Engineer: The target is ribosome silencing factor from Parolsenella: MTQPMDVAREAALAADAKKATDIVALDVRGLSDVADAIVVCTAANSRLASSVVDEVEDRLRSRFGLSALSVTGENDGPWVLADFGDVLVHVFSPEGRDYYRIERLWGDAPAIDVAFED

The starting nanobody, numbered sequentially like the target, is: QVQLQESGGGLVQAGGSLRLSCAASEHSFDFESLGWFRQAPGKEREFVAAIMWKLKIRYYADSVKGRFTISRDNAKRTQYLQMSSLKPEDTAVYYCAAADRPVTSYAPDEWDYWGQGTQVTVSS

The two are predicted to dock like this:
């Protein structure tokens, strides 16, 4: 029914619409036992991080009927996780993104093609 | 001071399986990051696996990917390393480690708490 790669693409597009930067979507099937796709992005401040999470939630609910199972992390902290089951969305502060560099943990993962709107 | 205690080590034939356990000695066990390292004779302690359980991240050294699985049982406050398809080169003392913060580094000095180690020997 709903394809995790399509969900990840929509989450990445939602993050882009709210001015997140350094957006990466990764196909982690075979590399992760908790998800099929990971979306990683950077939000310049806590207000933007909240806006990104809200937009992702709104779009995934609207397009796929999909709600977050949980949202973990502080809005003003370096790292927020929105968990949609097969798709995990990680939102970092700029400092958190540089310090943790979590996409290196899945360096073998193929990138998911996302057609960002210009 | 929190001390970690490993168990489950032993002797196993190549191709076999073992499950290691790690528990805290005295305190409520709610570390953010949990990990395993190993040290073979004459070698440096090397990273094996880690979990940031709240953030849903598990990561592994390349040499063990697909064969080892790290997990946590919140009810028992215990972390586990399930080892399968064991090879003689997996022979080492295995140490559990923990930190009160997310850790994405393979470096041992990023980890705050350590166990005493448990021997795993894989016979050829």
């Amino acid at each position: 029914m709903t394809q995790p790669m399509d969900v990840a693409r929509e989450a990445a597009l939602a993050a882009d619409a709210k001015k997140a930067t350094d957006i990466v979507a990764l196909d982690v099937r075979g590399l992760s036992d908790v998800a099929d796709a990971i979306v990683v992005c950077t939000a310049a401040n806590s207000r933007l991080a909240s806006s990104v999470v809200d937009e992702v939630e709104d779009r995934l609910r609207s397009r796929f009927g999909l709600s977050a199972l949980s949202v973990t992390g502080e809005n003003d902290g370096p790292w927020v996780l929105a968990d949609f089951g097969d798709v995990l969305v990680h939102v970092f502060s700029p400092e958190g993104r540089d310090y943790y560099r979590i996409e290196r943990l899945w360096g073998d993962a193929p990138a998911i093609d996302v057609a960002f709107e210009d | 001071q929190v001390q970690l205690q490993e168990s489950g080590g032993g002797l196993v034939q190549a191709g076999g399986s073992l499950r290691l356990s790690c528990a805290a000695s005295e305190h409520s066990f709610d570390f953010e990051s949990l990990g395993w390292f190993r040290q073979a004779p004459g070698k440096e302690r090397e990273f094996v696996a880690a979990i940031m359980w709240k953030l849903k991240i598990r990561y592994y050294a390349d040499s063990v990917k697909g064969r080892f699985t790290i997990s946590r049982d919140n009810a028992k406050r215990t972390q586990y390393l399930q080892m399968s398809s064991l090879k003689p080169e997996d022979t080492a003392v295995y140490y559990c480690a923990a930190a009160d913060r997310p850790v994405t580094s393979y470096a041992p000095d990023e980890w705050d708490y350590w166990g005493q180690g448990t021997q795993v020997t894989v016979s050829s």

Analyst: All structures and binding outcomes here are computed, and none has been checked by experiment.

Engineer: The first trial combines M52→F, R58→K and Y59→K in the binder's CDR2. True or false: predicted binding stays about the same?

Analyst: False, it is predicted to be worse. Originally, M52 rests on target W79, R58 forms a salt bridge with target D33, and Y59 lies against target L105. The variant has no reliable pose, so I can't single out a cause. The starting sequence remains the working design.

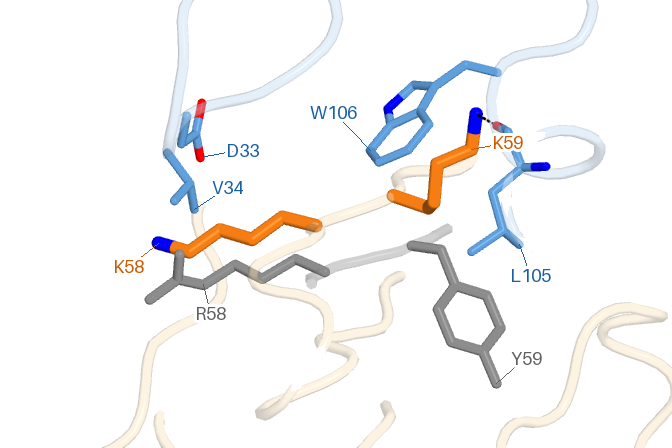
R58→K and Y59→K near target D33, V34, L105 and W106, with old side chains gray, new ones orange and target residues blue. The close-ups each come from a single predicted structure, whose polar contacts are dashed; the description keeps to bonds found in a majority of the models.

Engineer: Does T104→V, in CDR3, make the binder stick better?

Analyst: Yes, predicted binding improves greatly, and this becomes the working design. Threonine touches target Y100 and hydrogen-bonds to its backbone. Valine, similar in shape but without the hydroxyl, packs against target W79 and L105 and keeps the backbone hydrogen bond to target R104. That hydrophobic patch probably prefers a nonpolar partner. Binder R58 also reaches target V34, and framework Y60 gains a hydrogen bond to target D33.

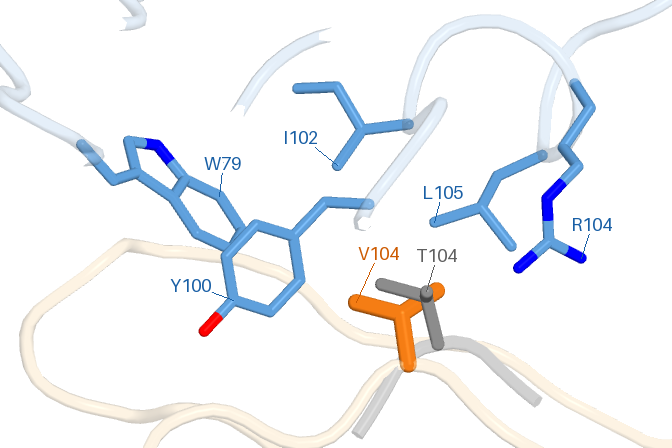
T104→V among target W79, Y100, R104 and L105.

Engineer: After K54→L, R58→E and E110→I, how well does it bind?

Analyst: Probably far less well, with no trustworthy pose, so we keep none of them. Binder K54 and E110 only graze the target beforehand. I suspect position 58, where glutamate would replace a salt bridge to target D33 with like charges, but that mutation isn't tested alone.

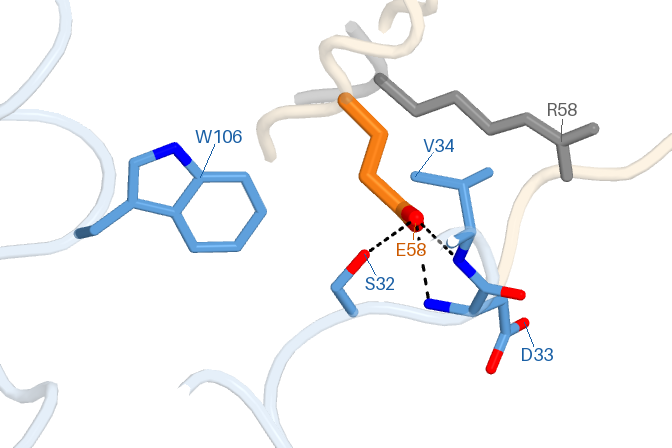
R58→E near target D33 and V34.

Engineer: Do I57→V, R58→V and V104→P together favour binding or disfavour it?

Analyst: They strongly disfavour it in the prediction and are dropped. Binder I57 spans target W79, H90 and W106, whereas the shorter valine reaches only W79. Position 58 loses its salt bridge. Proline, lacking a backbone NH, makes no hydrogen bond to target R104 and sits against target Y99 and Y100. The pose shifts too, and the blame can't be divided.

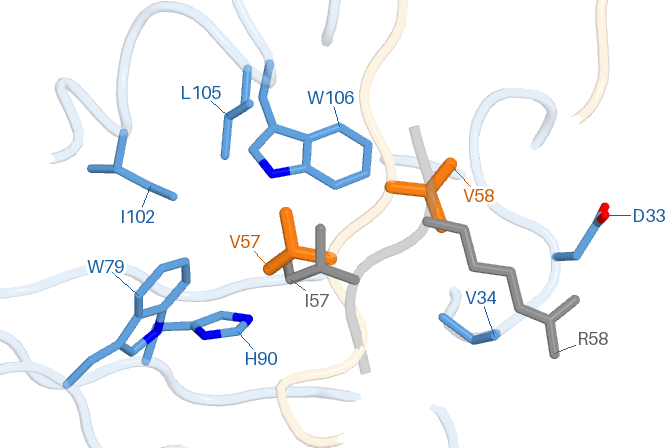
I57→V and R58→V near target D33, W79, H90 and W106.

Engineer: Suppose I claim that L55→F, in CDR2, leaves binding about equal. Is that true?

Analyst: No, the variant is predicted to bind better and becomes the working design. Leucine touches target W79, while phenylalanine covers both W79 and T72. Its broad ring plausibly fits this strand surface more fully. Next door, binder K54 gains a backbone hydrogen bond to target T72, and K56 meets target L88.

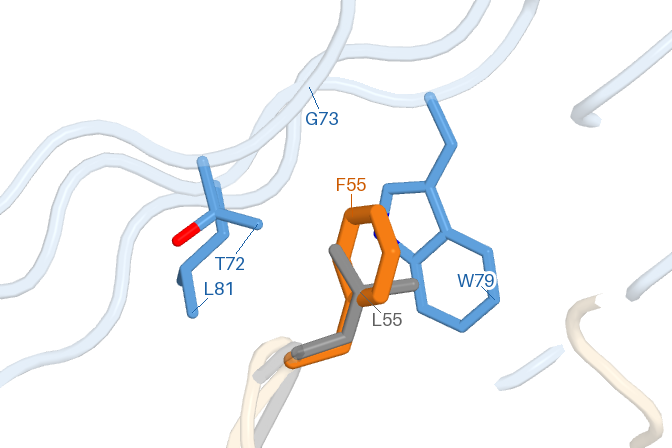
L55→F beside target T72, W79 and L81.

Engineer: Would F55→Y, R58→A and V104→I tighten binding?

Analyst: No, they are expected to weaken it, so the working design stands. Tyrosine keeps the ring's contacts, adds target L81 and hydrogen-bonds to the backbone of target W79. But isoleucine lacks valine's contact with W79 and its bond to target R104, and alanine gives up the salt bridge to target D33, which also loses binder Y60. Those losses may outweigh the gains.

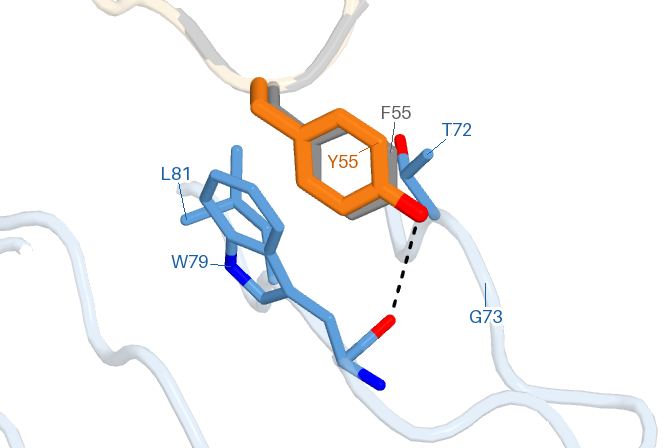
F55→Y beside target T72, W79 and L81.

Engineer: How does the binder fare after K54→E, F55→A and R58→Y?

Analyst: Probably much worse, and we discard the set. No dependable pose emerges. Alanine removes the ring lying on target T72 and W79, tyrosine cannot supply arginine's charge to target D33, and the charge at binder position 54 reverses. Any of these could matter.

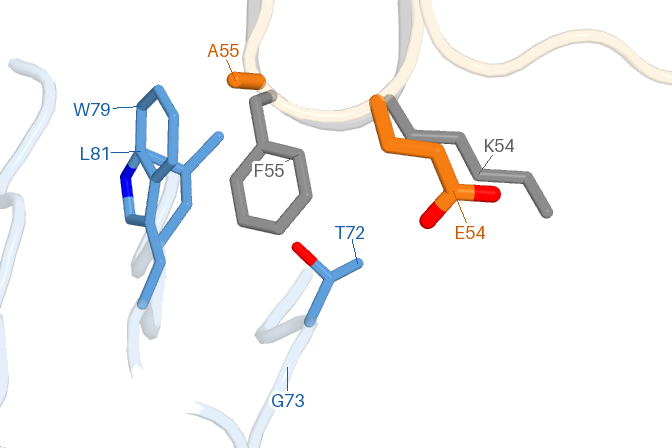
F55→A and K54→E near target T72 and W79.

Engineer: Does Y59→L on its own help or hinder?

Analyst: It hinders predicted binding severely, so tyrosine stays. Leucine still touches target L105, but other contacts disappear: binder M52 with target W79, R58 with target V34, and Y60 with target D33. The tyrosine may help position the surrounding CDR2 residues.

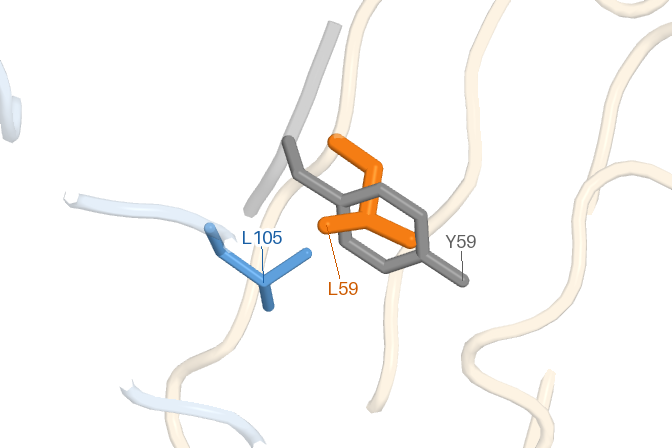
Y59→L next to target L105.

Engineer: True or false: the V104→W variant and the working design bind about equally?

Analyst: False, the variant is modelled as far weaker and is set aside. Valine contacts target W79, Y100 and L105. Tryptophan keeps the latter two, adds target Y99 and hydrogen-bonds to Y100's backbone, but loses W79 and the bond to target R104. Binder R58, Y59 and Y60 all lose contacts, suggesting that its bulk disturbs the seating of CDR2.

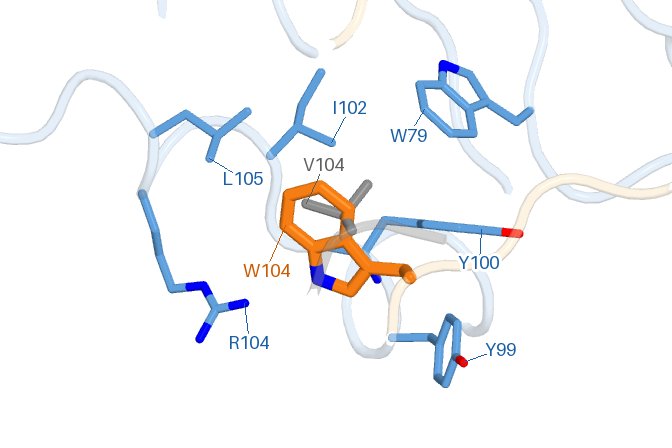
V104→W among target W79, Y99, Y100, R104 and L105.

Engineer: Does V104→Q improve the hold on the target?

Analyst: No, predicted binding falls sharply, and valine stays. Glutamine lies against target Y99 and hydrogen-bonds to its backbone, abandoning valine's hydrophobic contacts and the bond to target R104. As with threonine, a polar side chain seems a poor match here, even when it finds a hydrogen bond.

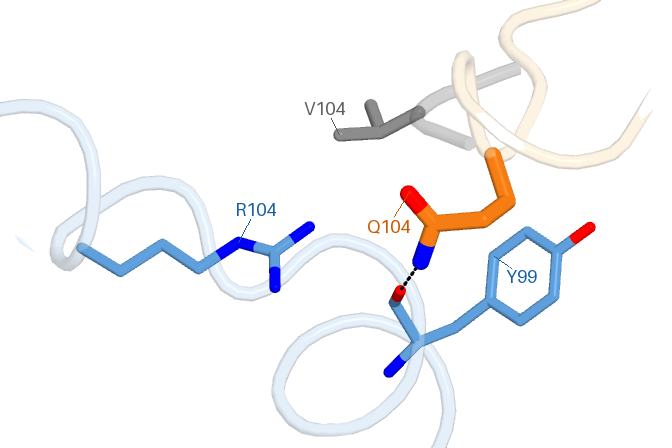
V104→Q near target Y99 and R104, with the old binder laid onto the new pose.

Engineer: What should I expect of binding after F55→Q?

Analyst: Probably a large drop, so we retain phenylalanine. Glutamine still meets target W79 but not T72. Binder K56 loses target L88, although I57 picks up target H90. A flexible amide likely covers this surface less well than a flat ring.

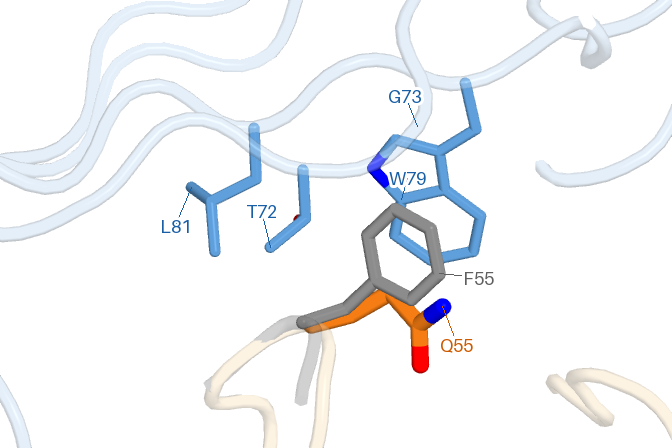
F55→Q beside target T72 and W79.

Engineer: Are F55→L, K56→N and Y59→F favourable or unfavourable together?

Analyst: Very unfavourable by prediction, with no credible pose, and none is kept. Leucine undoes the earlier gain at 55. Asparagine is too short and neutral to mimic binder K56, which lies along target L81 and L88 and forms a salt bridge with D83. Phenylalanine removes the hydroxyl at 59. Their separate costs here are unknown.

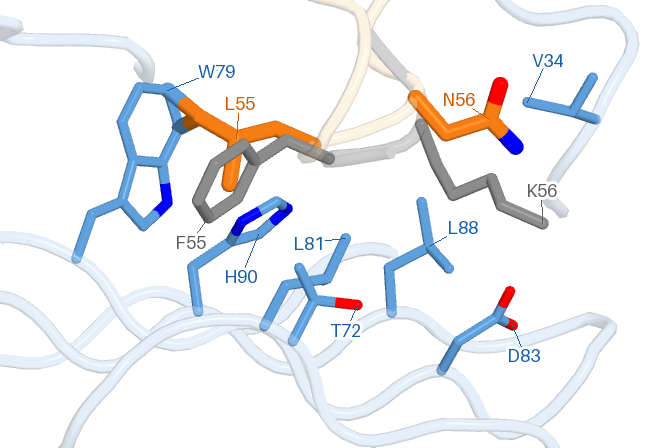
F55→L and K56→N near target W79, L81, D83 and L88.

Engineer: Take the claim that M52→I, P102→Y and V104→I leave binding much as it is. Does it hold?

Analyst: No, predicted binding improves, and all three enter the working design. Binder I52 keeps methionine's contact with target W79, and Y102, like proline, meets target W79 and Y100. Binder I104 trades those two aromatics for target I102, retaining L105 and the backbone bond to R104. A few CDR2 contacts are lost, so the contacts alone don't explain the gain, and no single mutation can take credit.

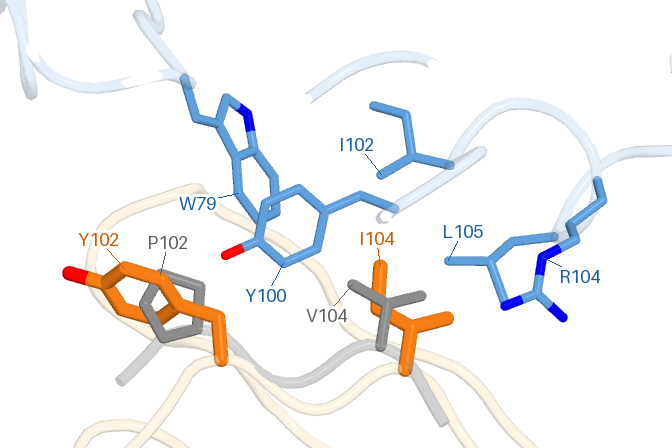
V104→I and P102→Y among target W79, Y100, I102 and L105.

Engineer: Does Y106→W, in CDR3, strengthen binding?

Analyst: No, predicted binding stays roughly level, so we keep tyrosine. It only brushes target L105, whereas tryptophan packs against it. The extra contact seems to add little at this edge of the interface.

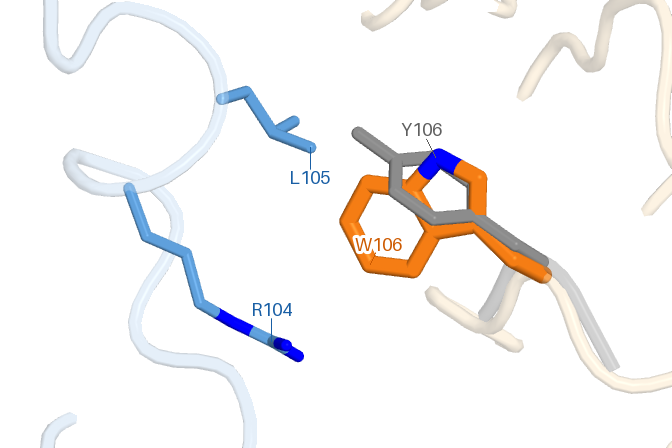
Y106→W near target R104 and L105.

Engineer: And how well does it bind after I52→T?

Analyst: Probably far less well, so isoleucine stays. Smaller, polar threonine makes no lasting target contact, and binder K54 loses target T72. Both methionine and isoleucine reach target W79, suggesting that this position needs enough nonpolar bulk to meet the ring.

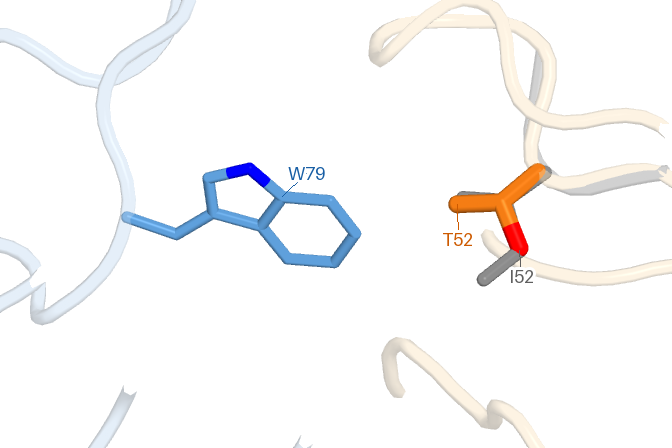
I52→T beside target W79.

Engineer: Do F55→Y, Y102→W and I104→L work for or against binding?

Analyst: Heavily against it in the prediction, and they aren't adopted. They add a hydroxyl near target W79, enlarge the ring beside target Y100, and move the side-chain branch next to target I102 and L105. Crowding is conceivable, but without a convincing pose the cause stays open.

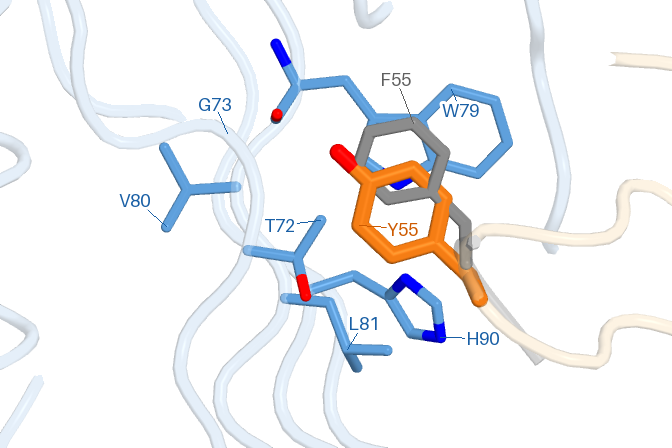
F55→Y near target T72, W79 and L81, with the variant laid onto the earlier design's pose.

Engineer: True or false: F55→L, I104→D and Y106→K give about equal binding?

Analyst: False, predicted binding is far worse, and the pose is too uncertain to read. Leucine removes the ring covering target T72, W79 and L81. Aspartate would put a charge against hydrophobic target I102 and L105, and lysine adds another at the edge. The first two seem likelier causes, though neither is isolated. The working design is unchanged.

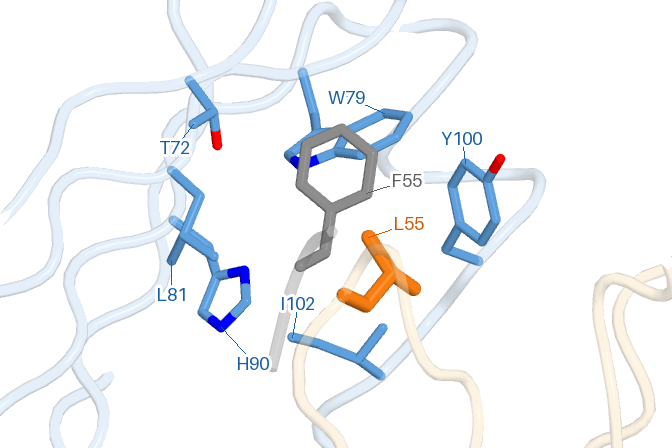
F55→L near target T72, W79 and L81.

Engineer: Which design is best overall?

Analyst: The one carrying M52→I, L55→F, P102→Y and T104→I, predicted to bind far better than the start, with a confidently modelled interface: QVQLQESGGGLVQAGGSLRLSCAASEHSFDFESLGWFRQAPGKEREFVAAIIWKFKIRYYADSVKGRFTISRDNAKRTQYLQMSSLKPEDTAVYYCAAADRYVISYAPDEWDYWGQGTQVTVSS

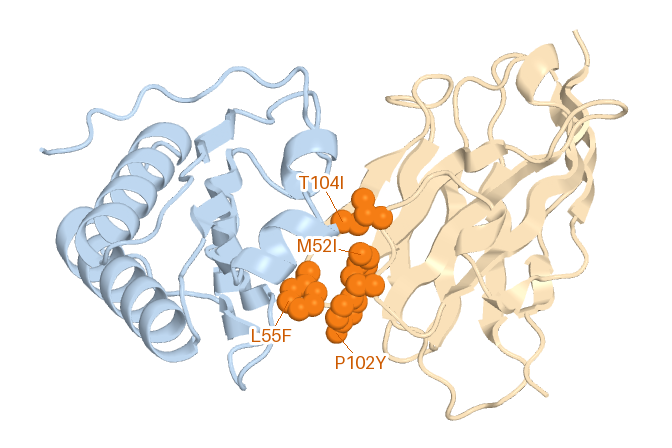
The final complex, with the target pale blue, the binder pale orange and side chains that differ from the start as orange spheres.

Engineer: What does this target want from a binder?

Analyst: The predictions favour nonpolar cover around target W79, supplied by isoleucine at binder positions 52 and 57, phenylalanine at 55 and tyrosine at 102. At binder 104 they favour compact, beta-branched valine or isoleucine against target L105, with the backbone bond to target R104 intact. Binder Y59 also lies on L105, and leucine is a poor substitute.

Around that core, the best models keep salt bridges from binder K56 to target D83 and from R58 to target D33, supported by framework Y60. Every variant replacing K56 or R58 is predicted to be weaker, though always alongside other mutations. The predictions argue against threonine at 52, glutamine at 55, and polar or very bulky side chains at 104, while a larger ring at 106 brings no clear benefit.